# Fitting a nanobody to a PepSY-like domain

An exposed sheet of beta strands poses a chemical problem when aromatic and aliphatic side chains lie among charged ones. A binder must cover the nonpolar patches while leaving the polar groups either water or a partner. The target here, a beta-lactamase-inhibitor-like PepSY-like domain-containing protein from Niastella yeongjuensis, presents such a surface.

Target sequence: MEEKIADNVQKKFSKNFPGITGEVWATLRNGYEVVFKNGKVQNRVFLTRKGNIKYQISYYTEAELPADVRKRVKSEFFDYNIFCVQEINYNQAKIYLVTLEDKTTWKVLRLDDNEMEVYKEFVKG

Starting nanobody: QVQLVESGGGLVQPGRSLRLSCAASGYLIGFAFAAWYRQAPGKQRELVASIFGEDKTLYADSVKGRFTISRDNGKNTVYLQMNSLKPEDTAVYYCNVDFLGYWGQGTQVTVSS

Structure prediction before any mutation:
């Protein structure tokens, strides 16, 4: 379903993310959500009614994970495969959710500048 | 407000198939991490299958080859195709997207003779 999005919001989106095509929009109560590809990184952006970015989630795999973050993860979880990454940018803060797996378990790590913790974990079954 | 609604469960005989649906509203699934989990009585909730990005998938060994996770972004829906069902697949099945902080009511799957 094609969404009608206010002109000022579309202009601000294009300014922040030049050259993006194929983006998908949804109208929400307090603004807009847009999902799009940018190279090997997939993105979700929430825009206010005025077109300002409230948050952005970037989705990618280990290949796109910053080297310093990967090093922090591997320093403790060297035995795990990095399945995927969700990078959350909200209120000038950056949080990484790094999904790890081995044969029987699945974990999500949450990292910010200072801390790394196991956020979720499940047995596979 | 974000809602995830699971459906498609039922009572079936061993060897039959079911297709579960997870319809999202208030949140575009897009390329998000989406997963199906299941919980049998007296057991912890376990990861069954996940899908990420275009087509990256992961399955529990117990369901590999029998279950297929997929999504249709035009319908904002994640699916779990369950073939060759066994009694040990009996559980309430839940979906989740991007580790959103709540679970729906789930959909019951019962496999019995």
């Amino acid at each position: 379903m094609e969404e009608k999005i206010a002109d000022n919001v579309q202009k601000k989106f294009s300014k922040n993310f030049p050259g993006i095509t194929g983006e998908v929009w949804a109208t929400l109560r307090n603004g807009y959500e847009v999902v799009f590809k940018n190279g090997k990184v997939q993105n979700r952006v929430f825009l206010t009614r005025k077109g300002n970015i409230k948050y952005q989630i970037s989705y990618y795999t280990e290949a796109e994970l910053p080297a310093d973050v990967r090093k922090r993860v591997k320093s403790e979880f060297f035995d795990y495969n990095i399945f995927c990454v969700q990078e959350i940018n909200y209120n000038q803060a950056k949080i990484y959710l790094v999904t790890l797996e081995d044969k029987t378990t699945w974990k999500v790590l949450r990292l910010d500048d200072n801390e790394m913790e196991v956020y979720k974990e499940f047995v596979k079954g | 407000q974000v809602q995830l609604v699971e459906s498609g469960g039922g009572l079936v005989q061993p060897g039959r198939s079911l297709r579960l649906s997870c319809a999202a509203s208030g949140y575009l699934i897009g390329f998000a991490f989406a997963a199906w989990y299941r919980q049998a009585p007296g057991k912890q909730r376990e990861l069954v299958a996940s899908i990420f990005g275009e087509d990256k998938t992961l399955y529990a060994d117990s369901v590999k080859g029998r279950f297929t996770i997929s999504r249709d972004n035009g319908k904002n829906t994640v699916y779990l195709q369950m073939n060759s069902l066994k009694p040990e697949d009996t559980a309430v099945y839940y979906c989740n997207v991007d580790f959103l902080g709540y679970w729906g009511q789930g959909t019951q799957v019962t496999v019995s003779s």

All structures and outcomes are computed, and none has been confirmed by experiment. Numbering runs sequentially along each chain rather than by an antibody scheme. Edits are always in the binder, and each mutant is compared with the baseline, the best design so far.

## F52L + G53S

With F52L + G53S in CDR2, the mutant ranks far lower, and no reliable complex is predicted. Phe52 normally lies against target Tyr59, Tyr60, Phe83 and Cys84, while Gly53 grazes target Gln42. Leucine may cover this aromatic patch poorly, or serine may crowd the loop.

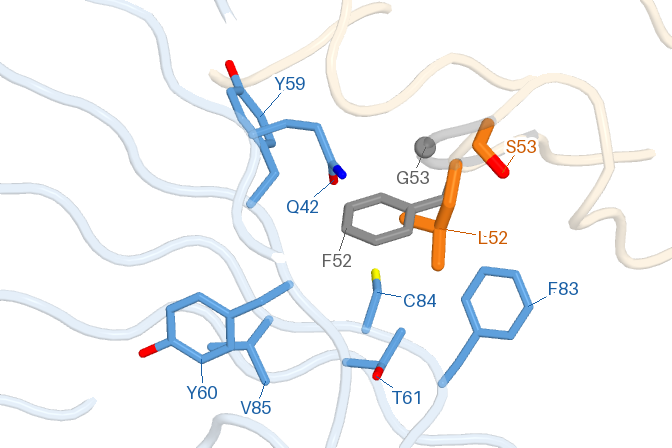
F52L + G53S, laid onto the baseline pose near target Tyr59, Tyr60 and Phe83, with old side chains gray, new ones orange and target residues blue. Only one of the repeated predictions is pictured each time, with dashes for its possible hydrogen bonds; the text counts only contacts that most of the models share.

## L28G + E54L

The predicted effect of L28G + E54L is negative. Glycine in CDR1 gives up leucine's packing on target Val24, Ala26, Glu33 and Val35, and leucine in CDR2 cannot replace the salt bridge from Glu54 to target Lys37. Either loss could matter.

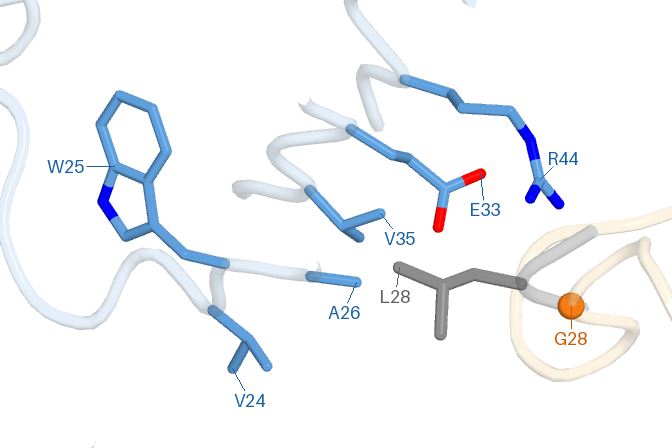
L28G beside target Val24, Ala26, Glu33 and Val35.

## F31Q + K56I

F31Q + K56I ranks far lower. In CDR1, Gln31 keeps contact with target Gln42 but leaves Lys37. In CDR2, Ile56 still touches target Phe83 but lacks lysine's amino group, so the hydrogen bond to that residue's backbone disappears.

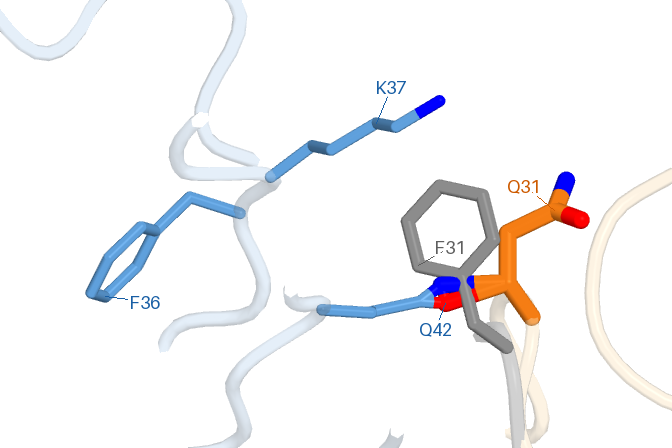
F31Q near target Lys37 and Gln42.

## L28Y + E54R

L28Y + E54R has a strongly negative predicted effect, with no dependable pose to inspect. Tyrosine may be too bulky for leucine's place, and arginine puts a positive charge where glutamate paired with target Lys37.

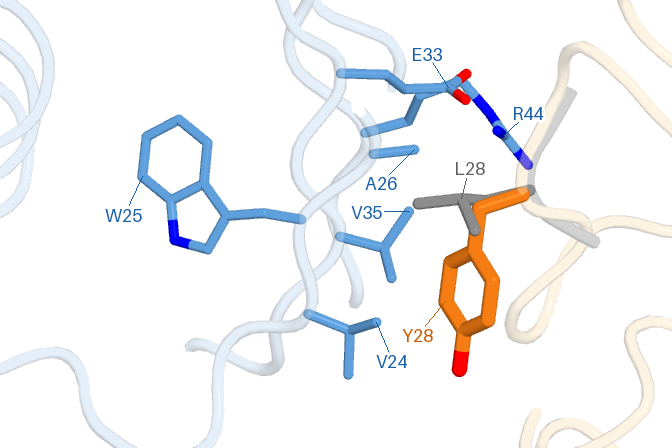
L28Y, laid onto the baseline pose near target Val24, Glu33 and Val35.

## F33W + G53D

This mutant, F33W + G53D, ranks far lower. In CDR1, Trp33 retains target Trp106 but loses Phe83 and Cys84, suggesting that the larger ring fits badly. Asp53 bonds to target Lys37 and Gln42, but binder Glu54 loses its own bridge to Lys37, so one ion pair merely replaces another.

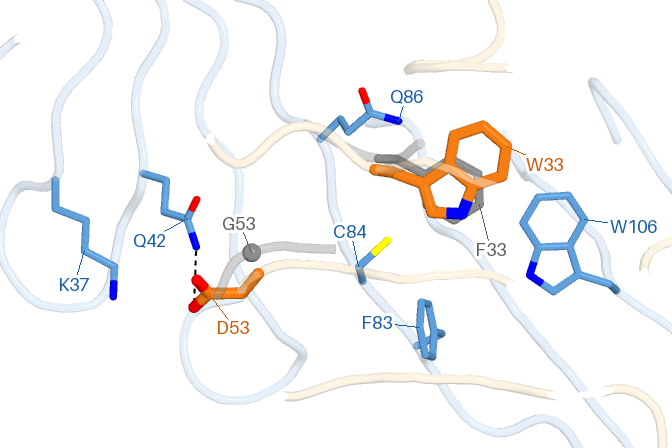
F33W + G53D with target Lys37, Gln42, Phe83 and Trp106.

## F31V + L58F

F31V + L58F leaves the ranking essentially unchanged, and the baseline stays. Val31 trades target Lys37 for Val35, Arg44 and Tyr59. In CDR2, Phe58 remains on target Phe83 and exchanges Glu101 for Trp106. Lost framework contacts may offset any improved packing.

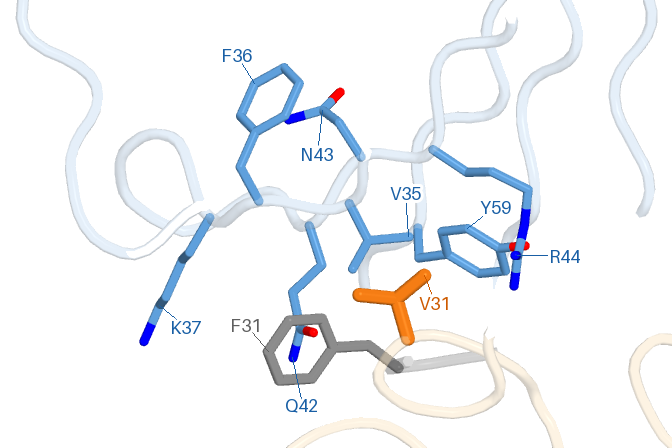
F31V among target Val35, Gln42, Arg44 and Tyr59.

## L58R + F99N

L58R + F99N ranks higher and becomes the baseline. Arg58 still packs on target Phe83 and adds a salt bridge to Glu101. In CDR3, Phe99 lay on target Gln86, Trp106 and Val108; Asn99 instead hydrogen-bonds to Gln86 and, through its backbone, to Lys120. Both edits plausibly give polar groups better partners.

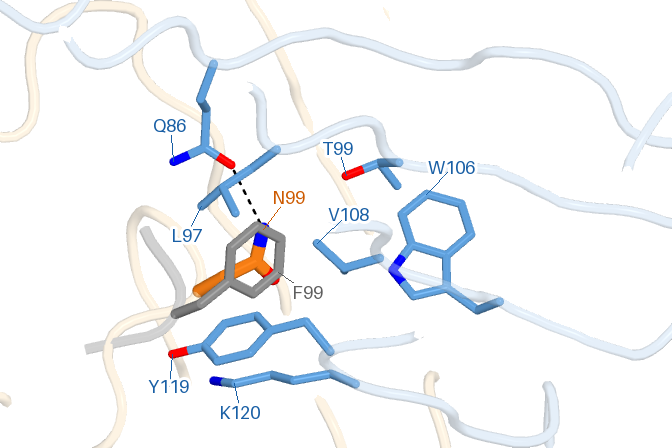
F99N near target Gln86, Trp106 and Lys120.

## F52K + G101S

For F52K + G101S the predicted effect is strongly negative, and the complex cannot be placed with confidence. Lysine brings a charge to the aromatic patch that Phe52 covered, while serine adds bulk in CDR3 where glycine brushed target Lys120. As with Leu52, losing the ring is a plausible but unisolated cause.

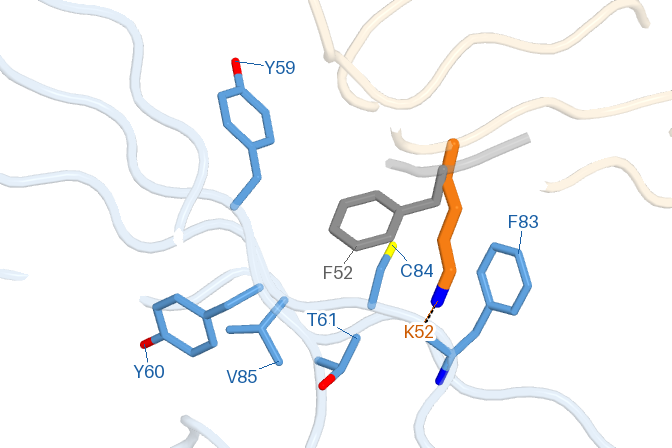
F52K beside target Tyr59, Tyr60, Phe83 and Cys84.

## A32W + N99Q

The pair A32W + N99Q ranks lower. In CDR1, Trp32 extends alanine's contact with target Tyr59 to Val35 and Arg44, but binder Leu28 slips off Val24. The longer Gln99 hydrogen-bonds to target Thr99 instead of Gln86. Extra reach may disturb a fit suited to shorter side chains.

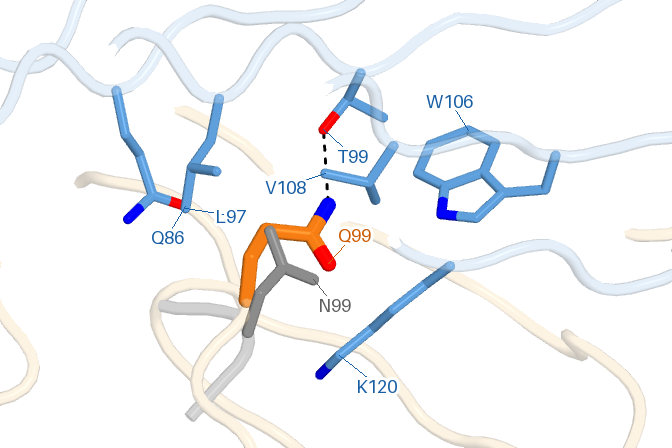
N99Q near target Gln86, Thr99 and Lys120.

## F31L + F33N

The predicted effect of F31L + F33N is positive, and both edits are carried forward. Where Phe31 touched only target Gln42, leucine also reaches Val35, Phe36, Asn43 and Tyr59. Asn33 leaves target Phe83 and Trp106 for Cys84. Smaller side chains may let CDR1 settle more comfortably.

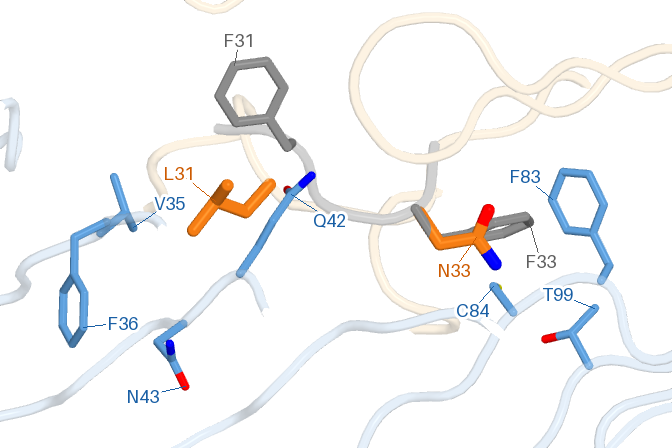
F31L + F33N with target Val35, Gln42, Phe83 and Cys84.

## L28R + R58L

L28R + R58L ranks level with the baseline and is not kept. Arg28 gains a salt bridge to target Glu33 but abandons Val24 and Ala26. Leu58 loses the bridge to target Glu101 while still packing on Phe83 and Trp106. Gains and losses may cancel.

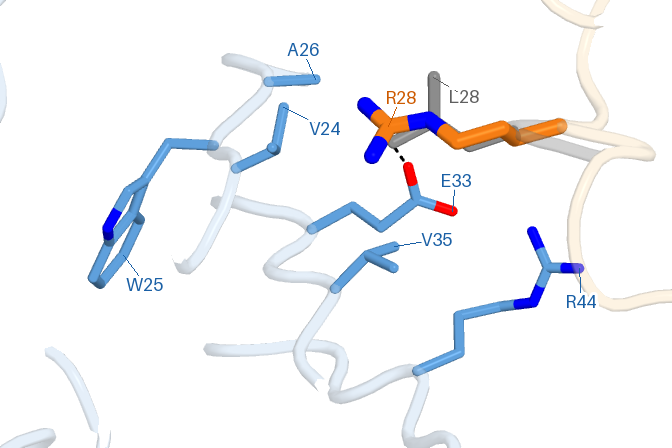
L28R beside target Val24, Ala26 and Glu33.

## L28R + N33R

Combined as L28R + N33R, the edits rank far lower. Arg28 again pairs with target Glu33. Arg33 spreads from target Cys84 to Phe83, Thr99 and Trp106 without forming a salt bridge, and binder Asp98 loses its bridge to target Arg44. Since L28R was tolerated before, the long, charged Arg33 is the likelier problem.

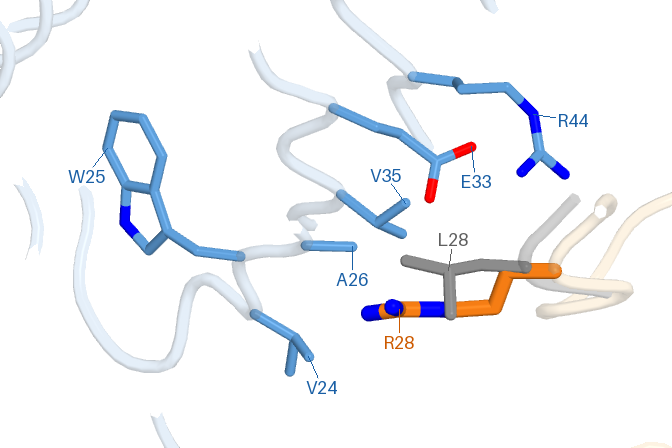
L28R near target Glu33, Val35 and Arg44.

## L28I + N33L

L28I + N33L ranks higher, giving a new baseline. Ile28 preserves leucine's packing and its backbone hydrogen bonds to target Glu33 and Arg44, and adds Trp25. Leu33 touches target Phe83 as well as Cys84. Medium-sized hydrophobic groups seem to suit both places, though their contributions cannot be separated.

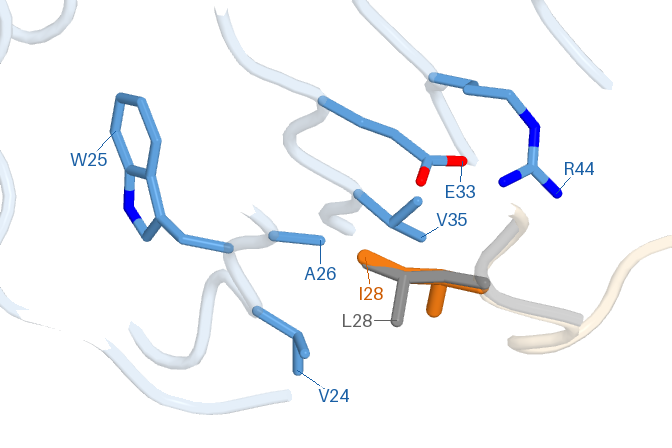
L28I against target Val24, Trp25, Ala26 and Val35.

## L31F + R58N

The predicted effect of L31F + R58N is neutral, so the baseline holds. Phe31 packs on target Gln42 without the backbone hydrogen bond that Leu31 makes here. Asn58 replaces the salt bridge with hydrogen bonds to target Glu101 and Lys124, suggesting that charge is dispensable at this position.

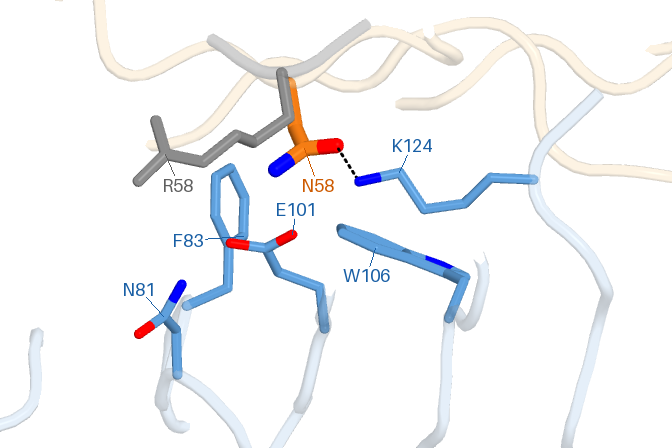
R58N near target Phe83, Glu101 and Lys124.

## Y27R + A32N

Y27R + A32N ranks about the same and is set aside. In CDR1, Arg27 exchanges tyrosine's hydrogen bond to target Arg44 for a close approach of like charges. Asn32 keeps target Tyr59 and adds Gln42. Binder Ile29 takes over Val24 and Trp25 from Ile28, a shift that may absorb the cost.

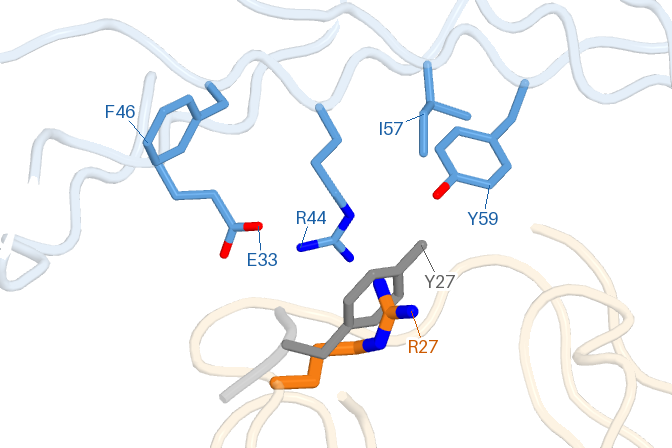
Y27R beside target Arg44 and Phe46.

## I28Q + R58Y

With I28Q + R58Y, the predicted effect is negative. Gln28 hydrogen-bonds to the backbone of target Val24 and Glu33 but stops packing on Val24 and Trp25. Tyr58 stays on target Phe83 and loses Glu101. Other mutants tolerate losing that bridge, so the polar residue at 28 is the stronger suspect.

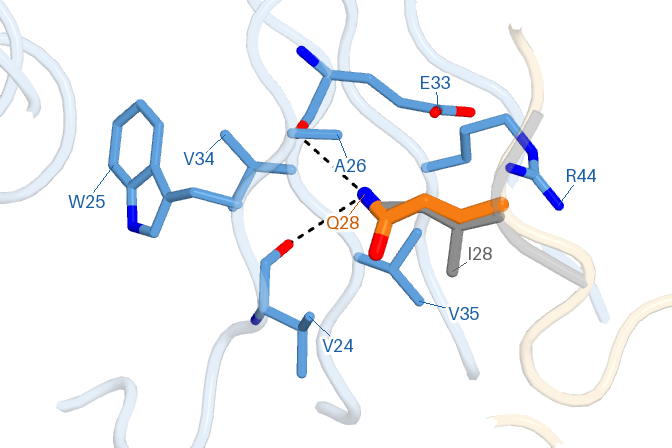
I28Q near target Val24, Trp25 and Glu33.

## G30K + A32E

G30K + A32E makes no clear difference to the ranking, and neither edit is kept. Gly30 only skimmed target Gln42, whereas Lys30 hydrogen-bonds to Arg44 through its backbone. Glu32 adds target Gln42 to Tyr59. Neither charge finds a salt bridge, and binder Ile29 again replaces Ile28 on Val24 and Trp25.

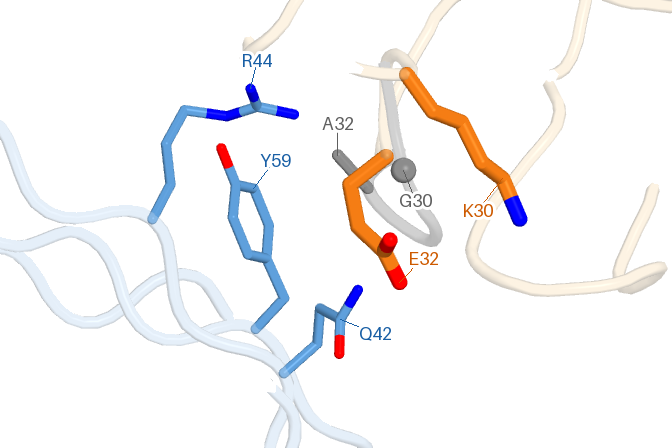
G30K + A32E near target Gln42, Arg44 and Tyr59.

## L31P + R58M

The mutant L31P + R58M ranks alongside the baseline without replacing it. Pro31 loses the backbone hydrogen bond to target Gln42 but adds packing on Val35 and Tyr59. Met58 gives up target Glu101 and rests on Phe83, Trp106 and Lys124. Nonpolar contact apparently suffices at both positions.

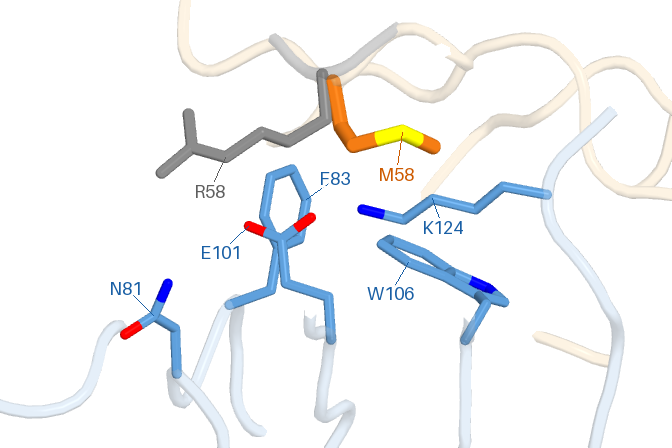
R58M beside target Phe83, Trp106 and Lys124.

## I28Y + K56V

I28Y + K56V ranks lower. Tyr28 keeps target Val24 and Val35 but loses Trp25, Ala26 and Glu33, again suggesting a poor fit for the ring. Val56, like isoleucine earlier, touches target Phe83 but cannot hydrogen-bond to its backbone.

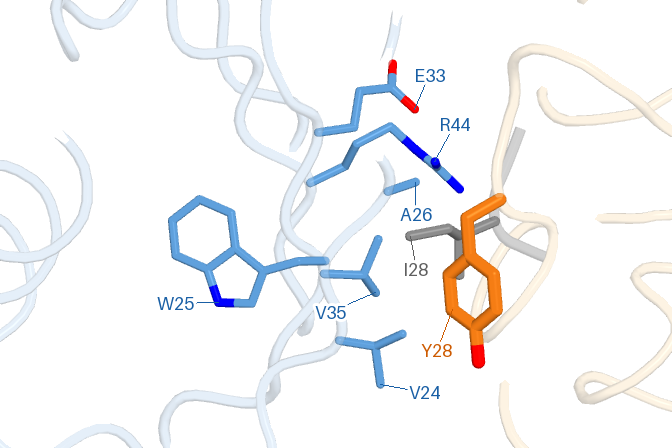
I28Y near target Val24, Ala26 and Val35.

## What the target asks of a binder

The best design carries L28I + F31L + F33L + L58R + F99N. It ranks far higher than the start, and its interface is predicted with confidence.

Final nanobody: QVQLVESGGGLVQPGRSLRLSCAASGYIIGLALAAWYRQAPGKQRELVASIFGEDKTRYADSVKGRFTISRDNGKNTVYLQMNSLKPEDTAVYYCNVDNLGYWGQGTQVTVSS

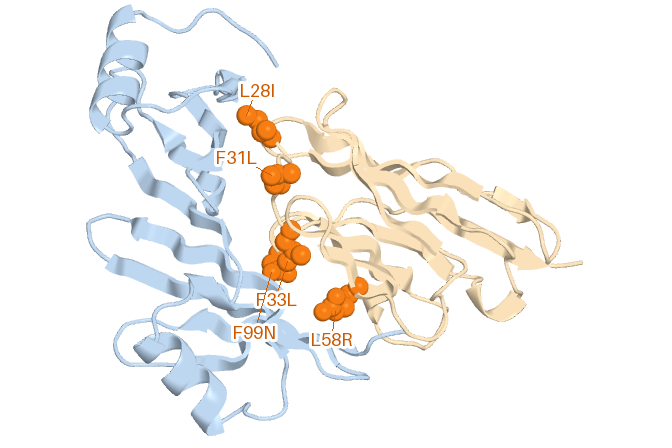
The final complex, with the target pale blue, the binder pale orange and side chains that differ from the start as orange spheres.

Because edits came in pairs, the preferences at single positions are inferences. In CDR1, the predictions favor medium-sized aliphatic side chains: isoleucine at 28 on target Val24, Trp25, Ala26 and Val35, and leucine at 33 on Phe83 and Cys84. Position 31 accepts several nonpolar residues. Mutants with glycine, glutamine or tyrosine at 28, tryptophan at 32, or tryptophan or arginine at 33 all rank lower.

In CDR2, the predictions favor keeping Phe52 on the aromatic patch, Gly53 beside it, Glu54 paired with target Lys37, and Lys56 bonded to the backbone of target Phe83. Position 58 is permissive, with packing on Phe83 as its constant feature. In CDR3, they favor a short amide at 99 facing target Gln86. Binder Asp98, paired with target Arg44, and the framework around binder Leu47, which meets the target's C-terminus, complete the modelled interface but remain untested by edits.